# Nanobody substitutions against a Rhodoferax sigma 54 modulation protein

An arginine projects from a helix of the target, the sigma 54 modulation protein / S30EA ribosomal protein of Rhodoferax, and meets acidic, polar and aliphatic side chains of the starting nanobody.

Target sequence: MHIIVETQGADTQQLSTASEQRLRFALRRLAVFVDTVRVSYRDANGPRGGVDKQCQVQLHLRGRGNIVVKTTASDWYAALQAAIRRAVGRVVKHLQQSRPPHAQPLKRLELAPVDLGTSS

Starting nanobody: EVQLLESGGGLVQPGGSLRLSCAASGRTSSIYVMAWFRQAPGKERELVSEIILNIHTNYADSVKGRFTISRDNSKNTLYLQMNSLKPEDTAVYYCNAITYYNGEEGEYWGQGTLVTVSS

All structures and binding effects here are computed, and none is measured. Numbering runs sequentially along each chain, without an antibody scheme.

That arginine, target Arg29, forms a salt bridge with binder Glu50, hydrogen-bonds to binder Asn96 and rests against binder Val33 and Ile98. The binder's CDR2 covers a largely hydrophobic patch around target Phe33, while CDR3 glutamates pair with target Arg28.

## Step 1: Leu53Met

Binder Leu53, in CDR2, lies against target Val92, Leu95 and Gln96. With methionine, predicted affinity is lower. No reliable pose emerges, so a poorer fit of the longer, more flexible chain is only a guess.

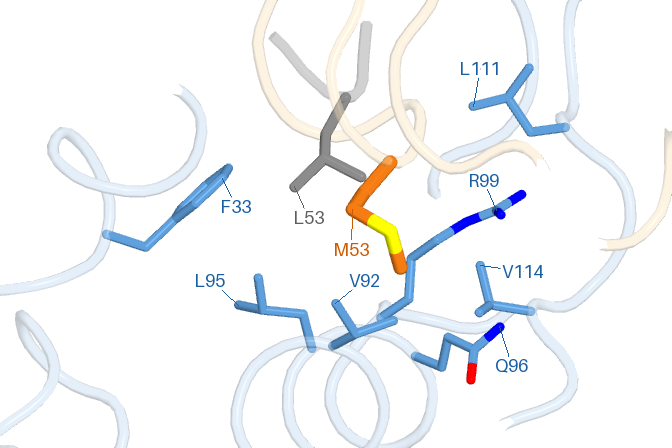
Leu53Met, with the old side chain gray, the new one orange and target residues, including Val92, Leu95 and Gln96, blue. The close-ups each come from a single predicted structure, whose polar contacts are dashed; only those that persist from model to model count as bonds in the text.

## Step 2: Asn54Gln + His56Leu

In CDR2, Asn54 has no stable target contact, while His56 touches target Val32 and Phe33. The pair is predicted to bind more weakly. Its placement is uncertain, and neither substitution can be blamed alone.

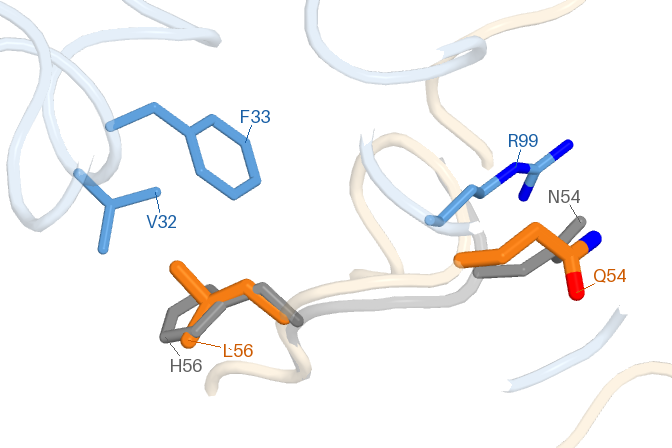
Asn54Gln + His56Leu on the earlier pose, with target Val32, Phe33 and Arg99.

## Step 3: Ile55Leu

Ile55 of CDR2 contacts target Phe33 and Arg99. Predicted affinity hardly changes with leucine, so isoleucine stays. In a shifted pose, Leu55 meets target Phe33 and Leu95, and binder Glu107 loses its salt bridge to target Arg28. One hydrophobic contact may compensate for the losses.

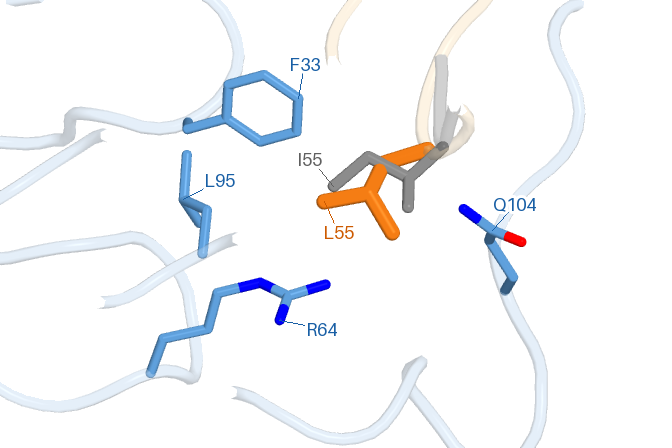
Ile55Leu in the new pose, with target Phe33 and Leu95.

## Step 4: Ile98Trp

Ile98 in CDR3 rests against target Arg29. The tryptophan variant is predicted to bind more weakly. It cannot be placed with confidence, though a bulky indole plausibly crowds the arginine.

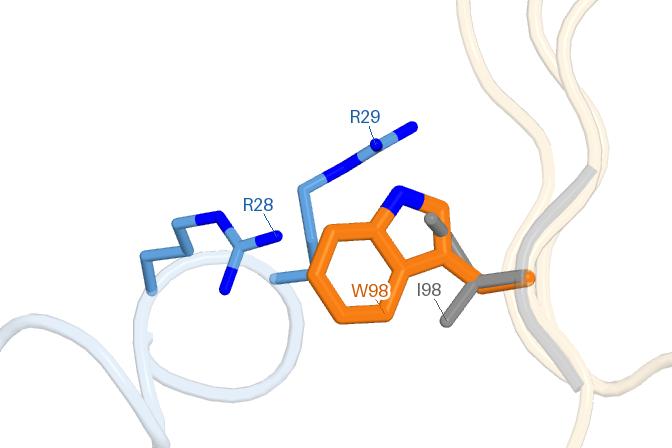
Ile98Trp on the earlier pose, with target Arg28 and Arg29.

## Step 5: Leu53Val + Ile98Asp

This step shortens binder Leu53, beside target Val92, Leu95 and Gln96, and puts a charge where binder Ile98 meets target Arg29. Predicted affinity is lower, and there is no dependable pose. Losing nonpolar contact with the arginine could be responsible, but the substitutions are not separated.

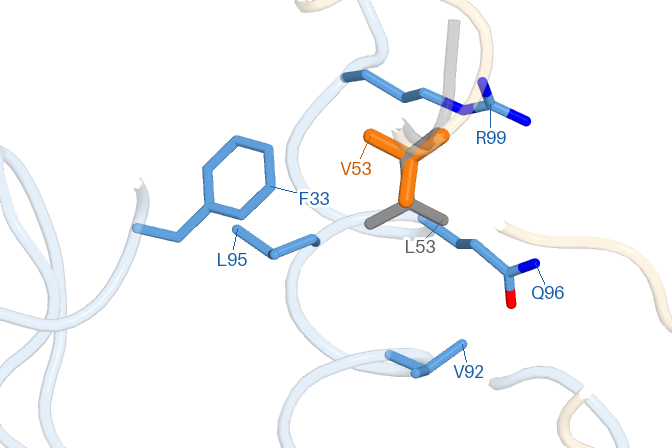
Leu53Val on the earlier pose, with target Val92, Leu95 and Gln96.

## Step 6: Tyr32Ile

Tyr32 in CDR1 leans on target Leu30 and Val92. The isoleucine variant is predicted to bind about as tightly and is not kept. The pose moves and Ile32 retains only target Val92, suggesting that the aromatic ring is dispensable.

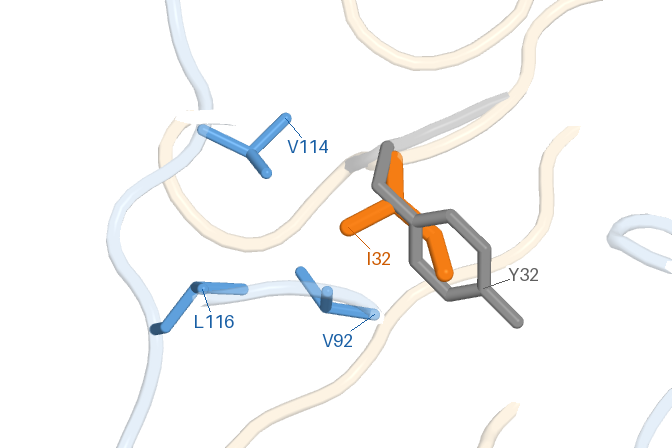
Tyr32Ile in the new pose, with target Val92, Val114 and Leu116.

## Step 7: Tyr32Arg + Tyr100Phe

Binder Tyr32 touches target Leu30 and Val92. Tyr100, in CDR3, hydrogen-bonds to the backbone of target Arg85 and covers target Val88 and Gly89. Together the substitutions lower predicted affinity, and no trustworthy pose results. Either an added positive charge near a basic surface or the missing hydroxyl could contribute.

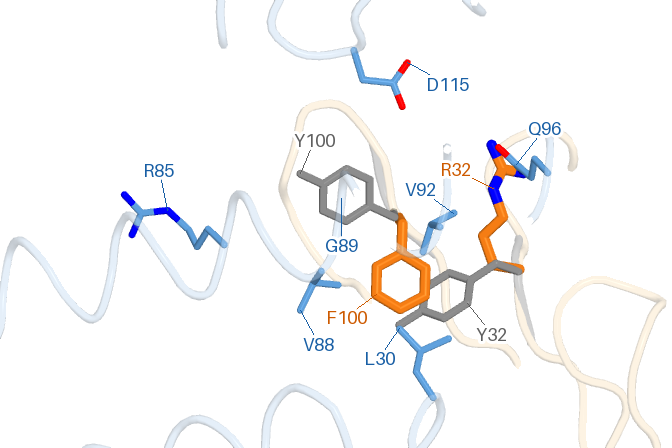
Tyr32Arg + Tyr100Phe on the earlier pose, with target Leu30, Arg85, Val88 and Val92.

## Step 8: Gly103Glu

Gly103 in CDR3 only grazes target Arg85 and Leu116. With glutamate, the nanobody is predicted to bind far more tightly and replaces the starting sequence as the best design so far. Glu103 lies along target Arg86 and forms a salt bridge with it, while binder Glu105 loses its bridge to target Arg28. Engaging another arginine through both charge and packing probably outweighs that loss.

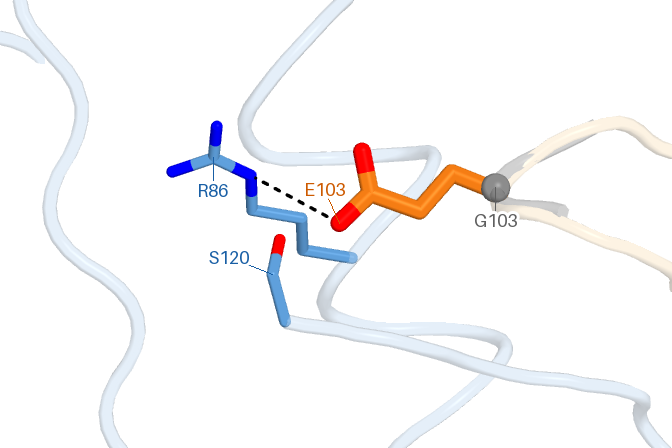
Gly103Glu in the new pose, with target Arg86 and Ser120.

## Step 9: Ile31Leu

On the design now carrying Glu103, Ile31 of CDR1 just brushes target Val114. Leucine leaves predicted affinity about level and is not adopted. Its contact is equally marginal, which may explain the result, although the pose shifts and binder Glu105 regains target Arg28.

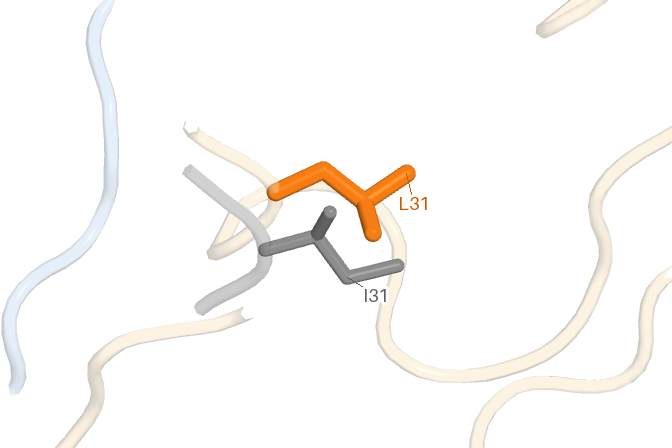
Ile31Leu, with no target residue near enough to draw.

## Step 10: Asn102Gln

Asn102 in CDR3 lightly touches target Leu116, Gly117 and Thr118. Predicted binding is much the same, so asparagine remains. The longer amide finds no lasting partner, and a new salt bridge from binder Glu104 to target Arg85 brings no evident net benefit.

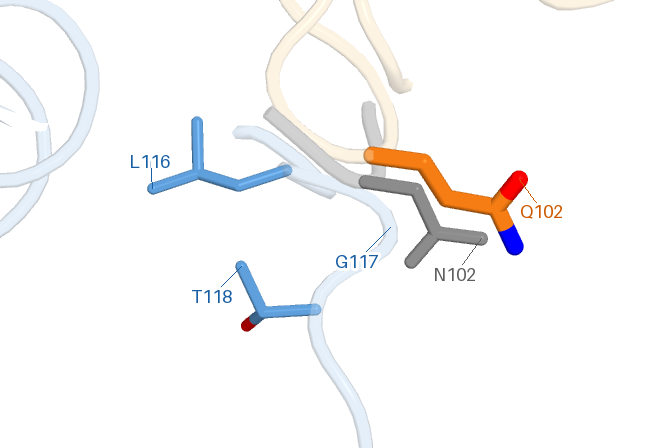
Asn102Gln, with target Leu116, Gly117 and Thr118.

## Step 11: Tyr32Lys

In the best design so far, Tyr32 contacts target Leu30, Val92 and Val114. Lysine gives similar predicted affinity and is not retained.

Lys32 merely skims target Val92 and Gln96 in a shifted pose. Binder Tyr100 leaves target Arg85 for Val92, which binder Leu53 releases. Binder Glu103 gains contact with target Arg85, and binder Glu105 pairs with target Arg28. These exchanges may roughly cancel.

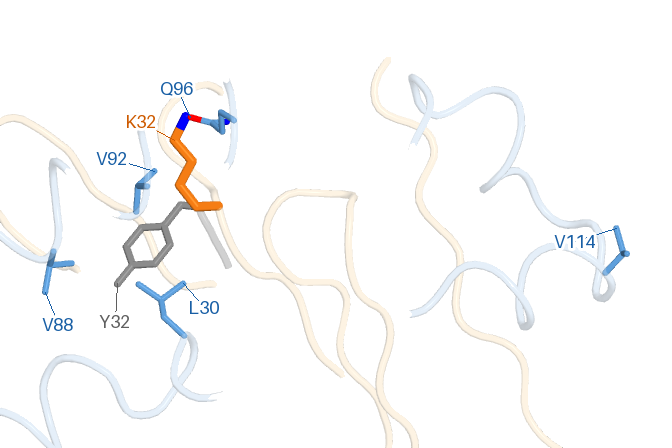
Tyr32Lys, with target Leu30, Val92, Gln96 and Val114.

## Step 12: Tyr100Leu

Binder Tyr100 hydrogen-bonds to the backbone of target Arg85 and lies against target Arg85, Val88, Gly89 and Leu116. Predicted affinity holds steady with leucine, and tyrosine stays. The pose adjusts, with Leu100 on target Val88 and Val92 and binder Glu105 bridging to target Arg28. This seems to offset the lost hydrogen bond.

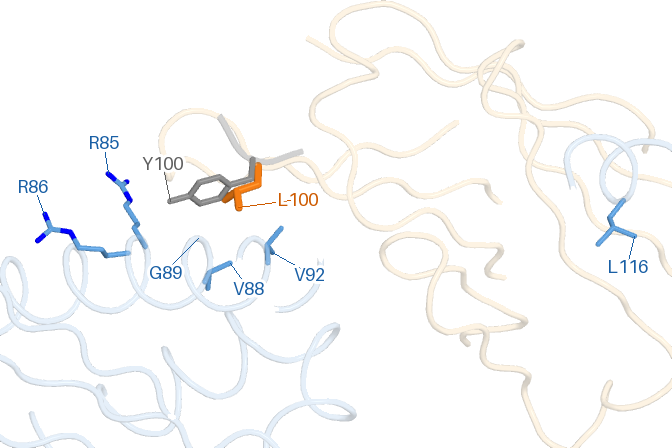
Tyr100Leu, with target Arg85, Val88, Gly89 and Val92.

## Step 13: Ser29Ala

Ser29 in CDR1 shares a main-chain hydrogen bond with target Asp115. Alanine makes little difference to predicted affinity and is not carried forward. It has no persistent contact, so that bond probably contributes little.

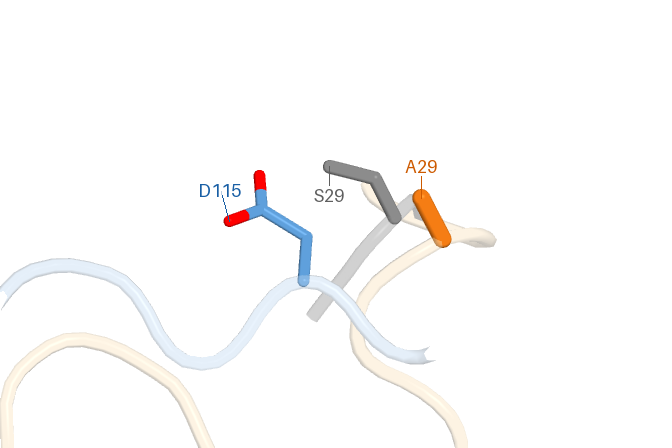
Ser29Ala, with target Asp115.

## Step 14: Leu53Val + Thr57Ile

In CDR2, Leu53 touches target Val92, Leu95 and Gln96, while Thr57 has no regular partner on the target. The pair is predicted to bind more tightly and becomes the best design so far.

Val53 keeps target Leu95 and Gln96, and Ile57 still makes no stable contact. Binder Glu104 gains a salt bridge to target Arg85, while binder Ile55 loses target Phe33 and binder His56 loses target Val32. The new side chains may reseat the loop, but the contacts do not clearly explain the gain, and neither substitution can take sole credit.

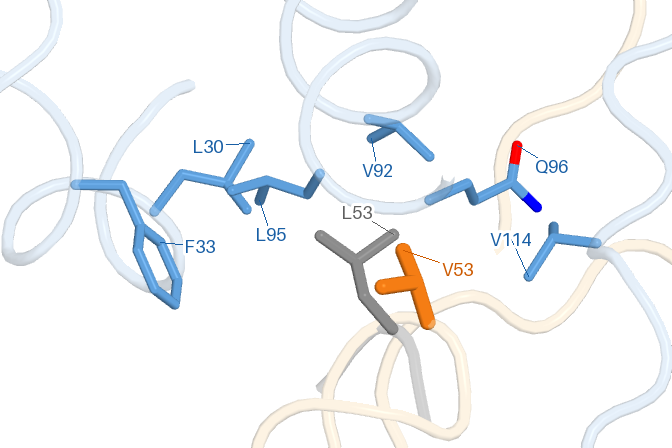
Leu53Val, with target Val92, Leu95 and Gln96.

## Step 15: Val33Ile

Val33 of CDR1 flanks target Arg29. With isoleucine, predicted affinity is essentially unchanged, so valine is kept. Ile33 still touches the arginine, but binder Ile98 no longer does, suggesting that the extra carbon only redistributes the packing.

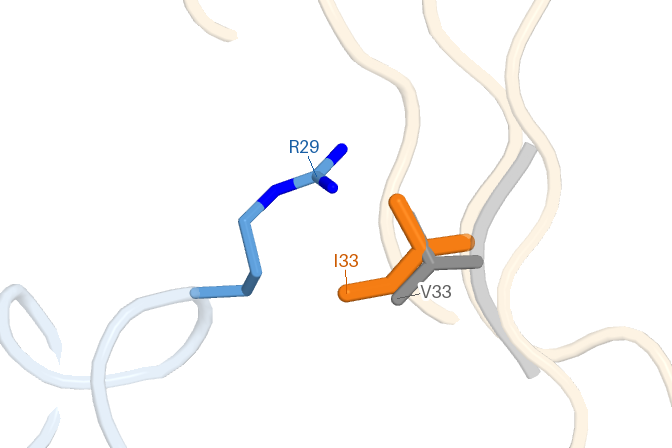
Val33Ile, with target Arg29.

## Step 16: Ile55Leu + Ile98Val

Binder Ile55 now contacts target Gln96 and Pro100, and binder Ile98 sits against target Arg29. This variant is predicted to bind more weakly. In a shifted pose, Leu55 meets target Phe33, Leu95 and Pro100, Val98 still touches target Arg29, and binder Glu107 gains a bridge to that arginine. Ile55Leu alone is neutral in step 3, which points toward the smaller Val98, although the background differs.

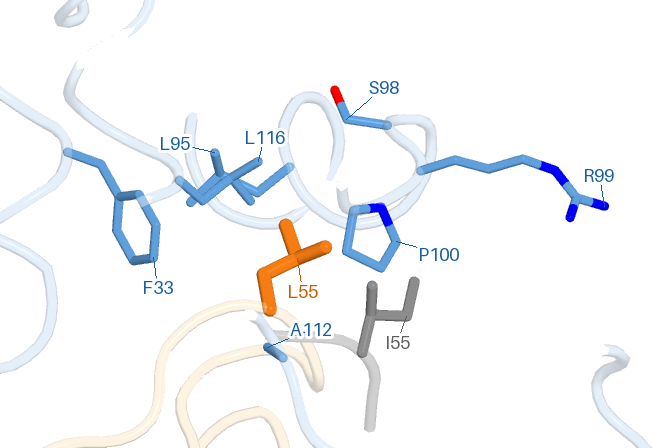
Ile55Leu, with target Phe33, Leu95 and Pro100.

## Step 17: Ser29Thr

Binder Ser29 hydrogen-bonds to target Asp115, backbone to backbone. The threonine variant is predicted to bind about equally well, and serine stays. The bond persists, as is reasonable for a contact that does not use the side chain.

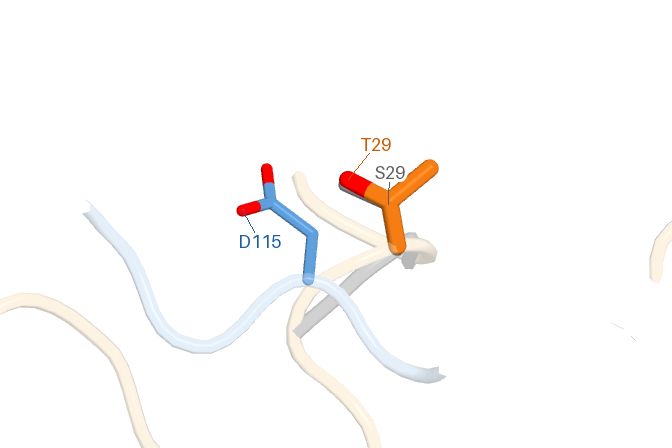
Ser29Thr, with target Asp115.

## Step 18: Ile98Asp + Glu107Ile

In CDR3, Ile98 lies against target Arg29 and Glu107 forms a salt bridge with target Arg28. Predicted affinity is far lower for the pair.

Asp98 bridges to both arginines, and Ile107 rests on target Arg28. As the pose shifts, binder Glu105 trades target Val88 for a bridge to target Arg28, and binder Glu104 loses target Arg85. The new ion pairs may not repay the cost of stripping water from aspartate, but removing Glu107 could also matter.

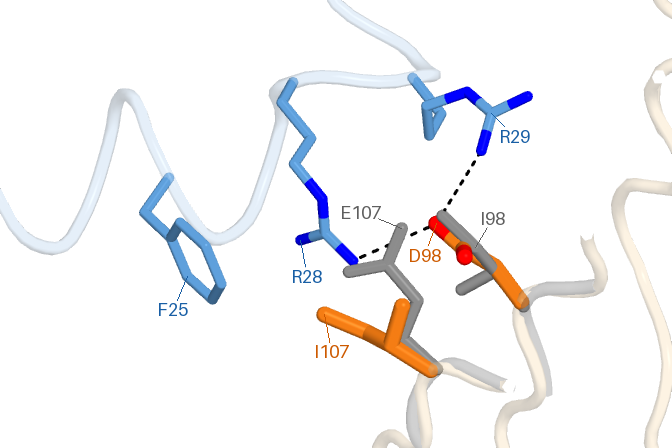
Ile98Asp + Glu107Ile in the new pose, with target Phe25, Arg28 and Arg29.

## Gly103Glu + Leu53Val + Thr57Ile

The best design overall comes from step 14. It is predicted to bind far more tightly than the starting nanobody, and its interface is modelled with moderate confidence.

Final nanobody: EVQLLESGGGLVQPGGSLRLSCAASGRTSSIYVMAWFRQAPGKERELVSEIIVNIHINYADSVKGRFTISRDNSKNTLYLQMNSLKPEDTAVYYCNAITYYNEEEGEYWGQGTLVTVSS

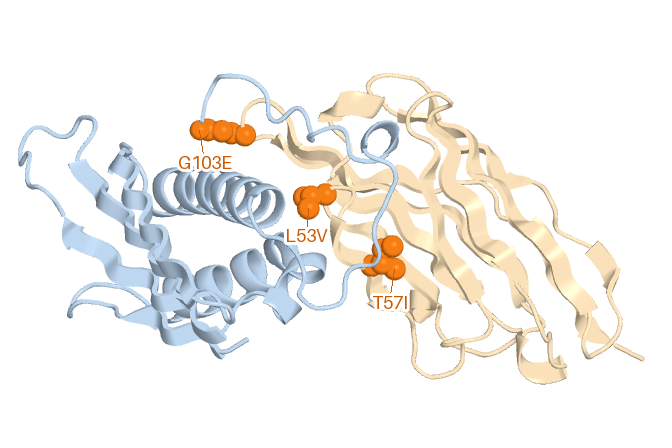
The final complex, with the target pale blue, the binder pale orange and the side chains from Leu53Val, Thr57Ile and Gly103Glu as orange spheres.

The predictions favor an acidic CDR3 facing the target's arginines. Binder Glu103, paired with target Arg86, gives the clearest gain, and binder Glu104 and Glu107 meet target Arg85 and Arg28. Target Arg29 appears to need mixed surroundings: binder Glu50 and Asn96 for its charged end, and binder Val33, Ile98 and framework Phe37 for packing.

In CDR2, the favored design sets Ile52 and His56 against target Phe33, and the branched aliphatic Val53 and Ile55 against the patch of target Leu95, Gln96 and Pro100. Binder Val53 is supported only together with Ile57. Binder positions 29, 31, 32, 100 and 102 tolerate the single substitutions tried, without benefit.

The predictions argue against Met53, Asn54Gln + His56Leu and Tyr32Arg + Tyr100Phe in the binder. Above all, they favor keeping binder Ile98: every variant that makes it larger, smaller or charged, alone or in a pair, has lower predicted affinity, even when new salt bridges form.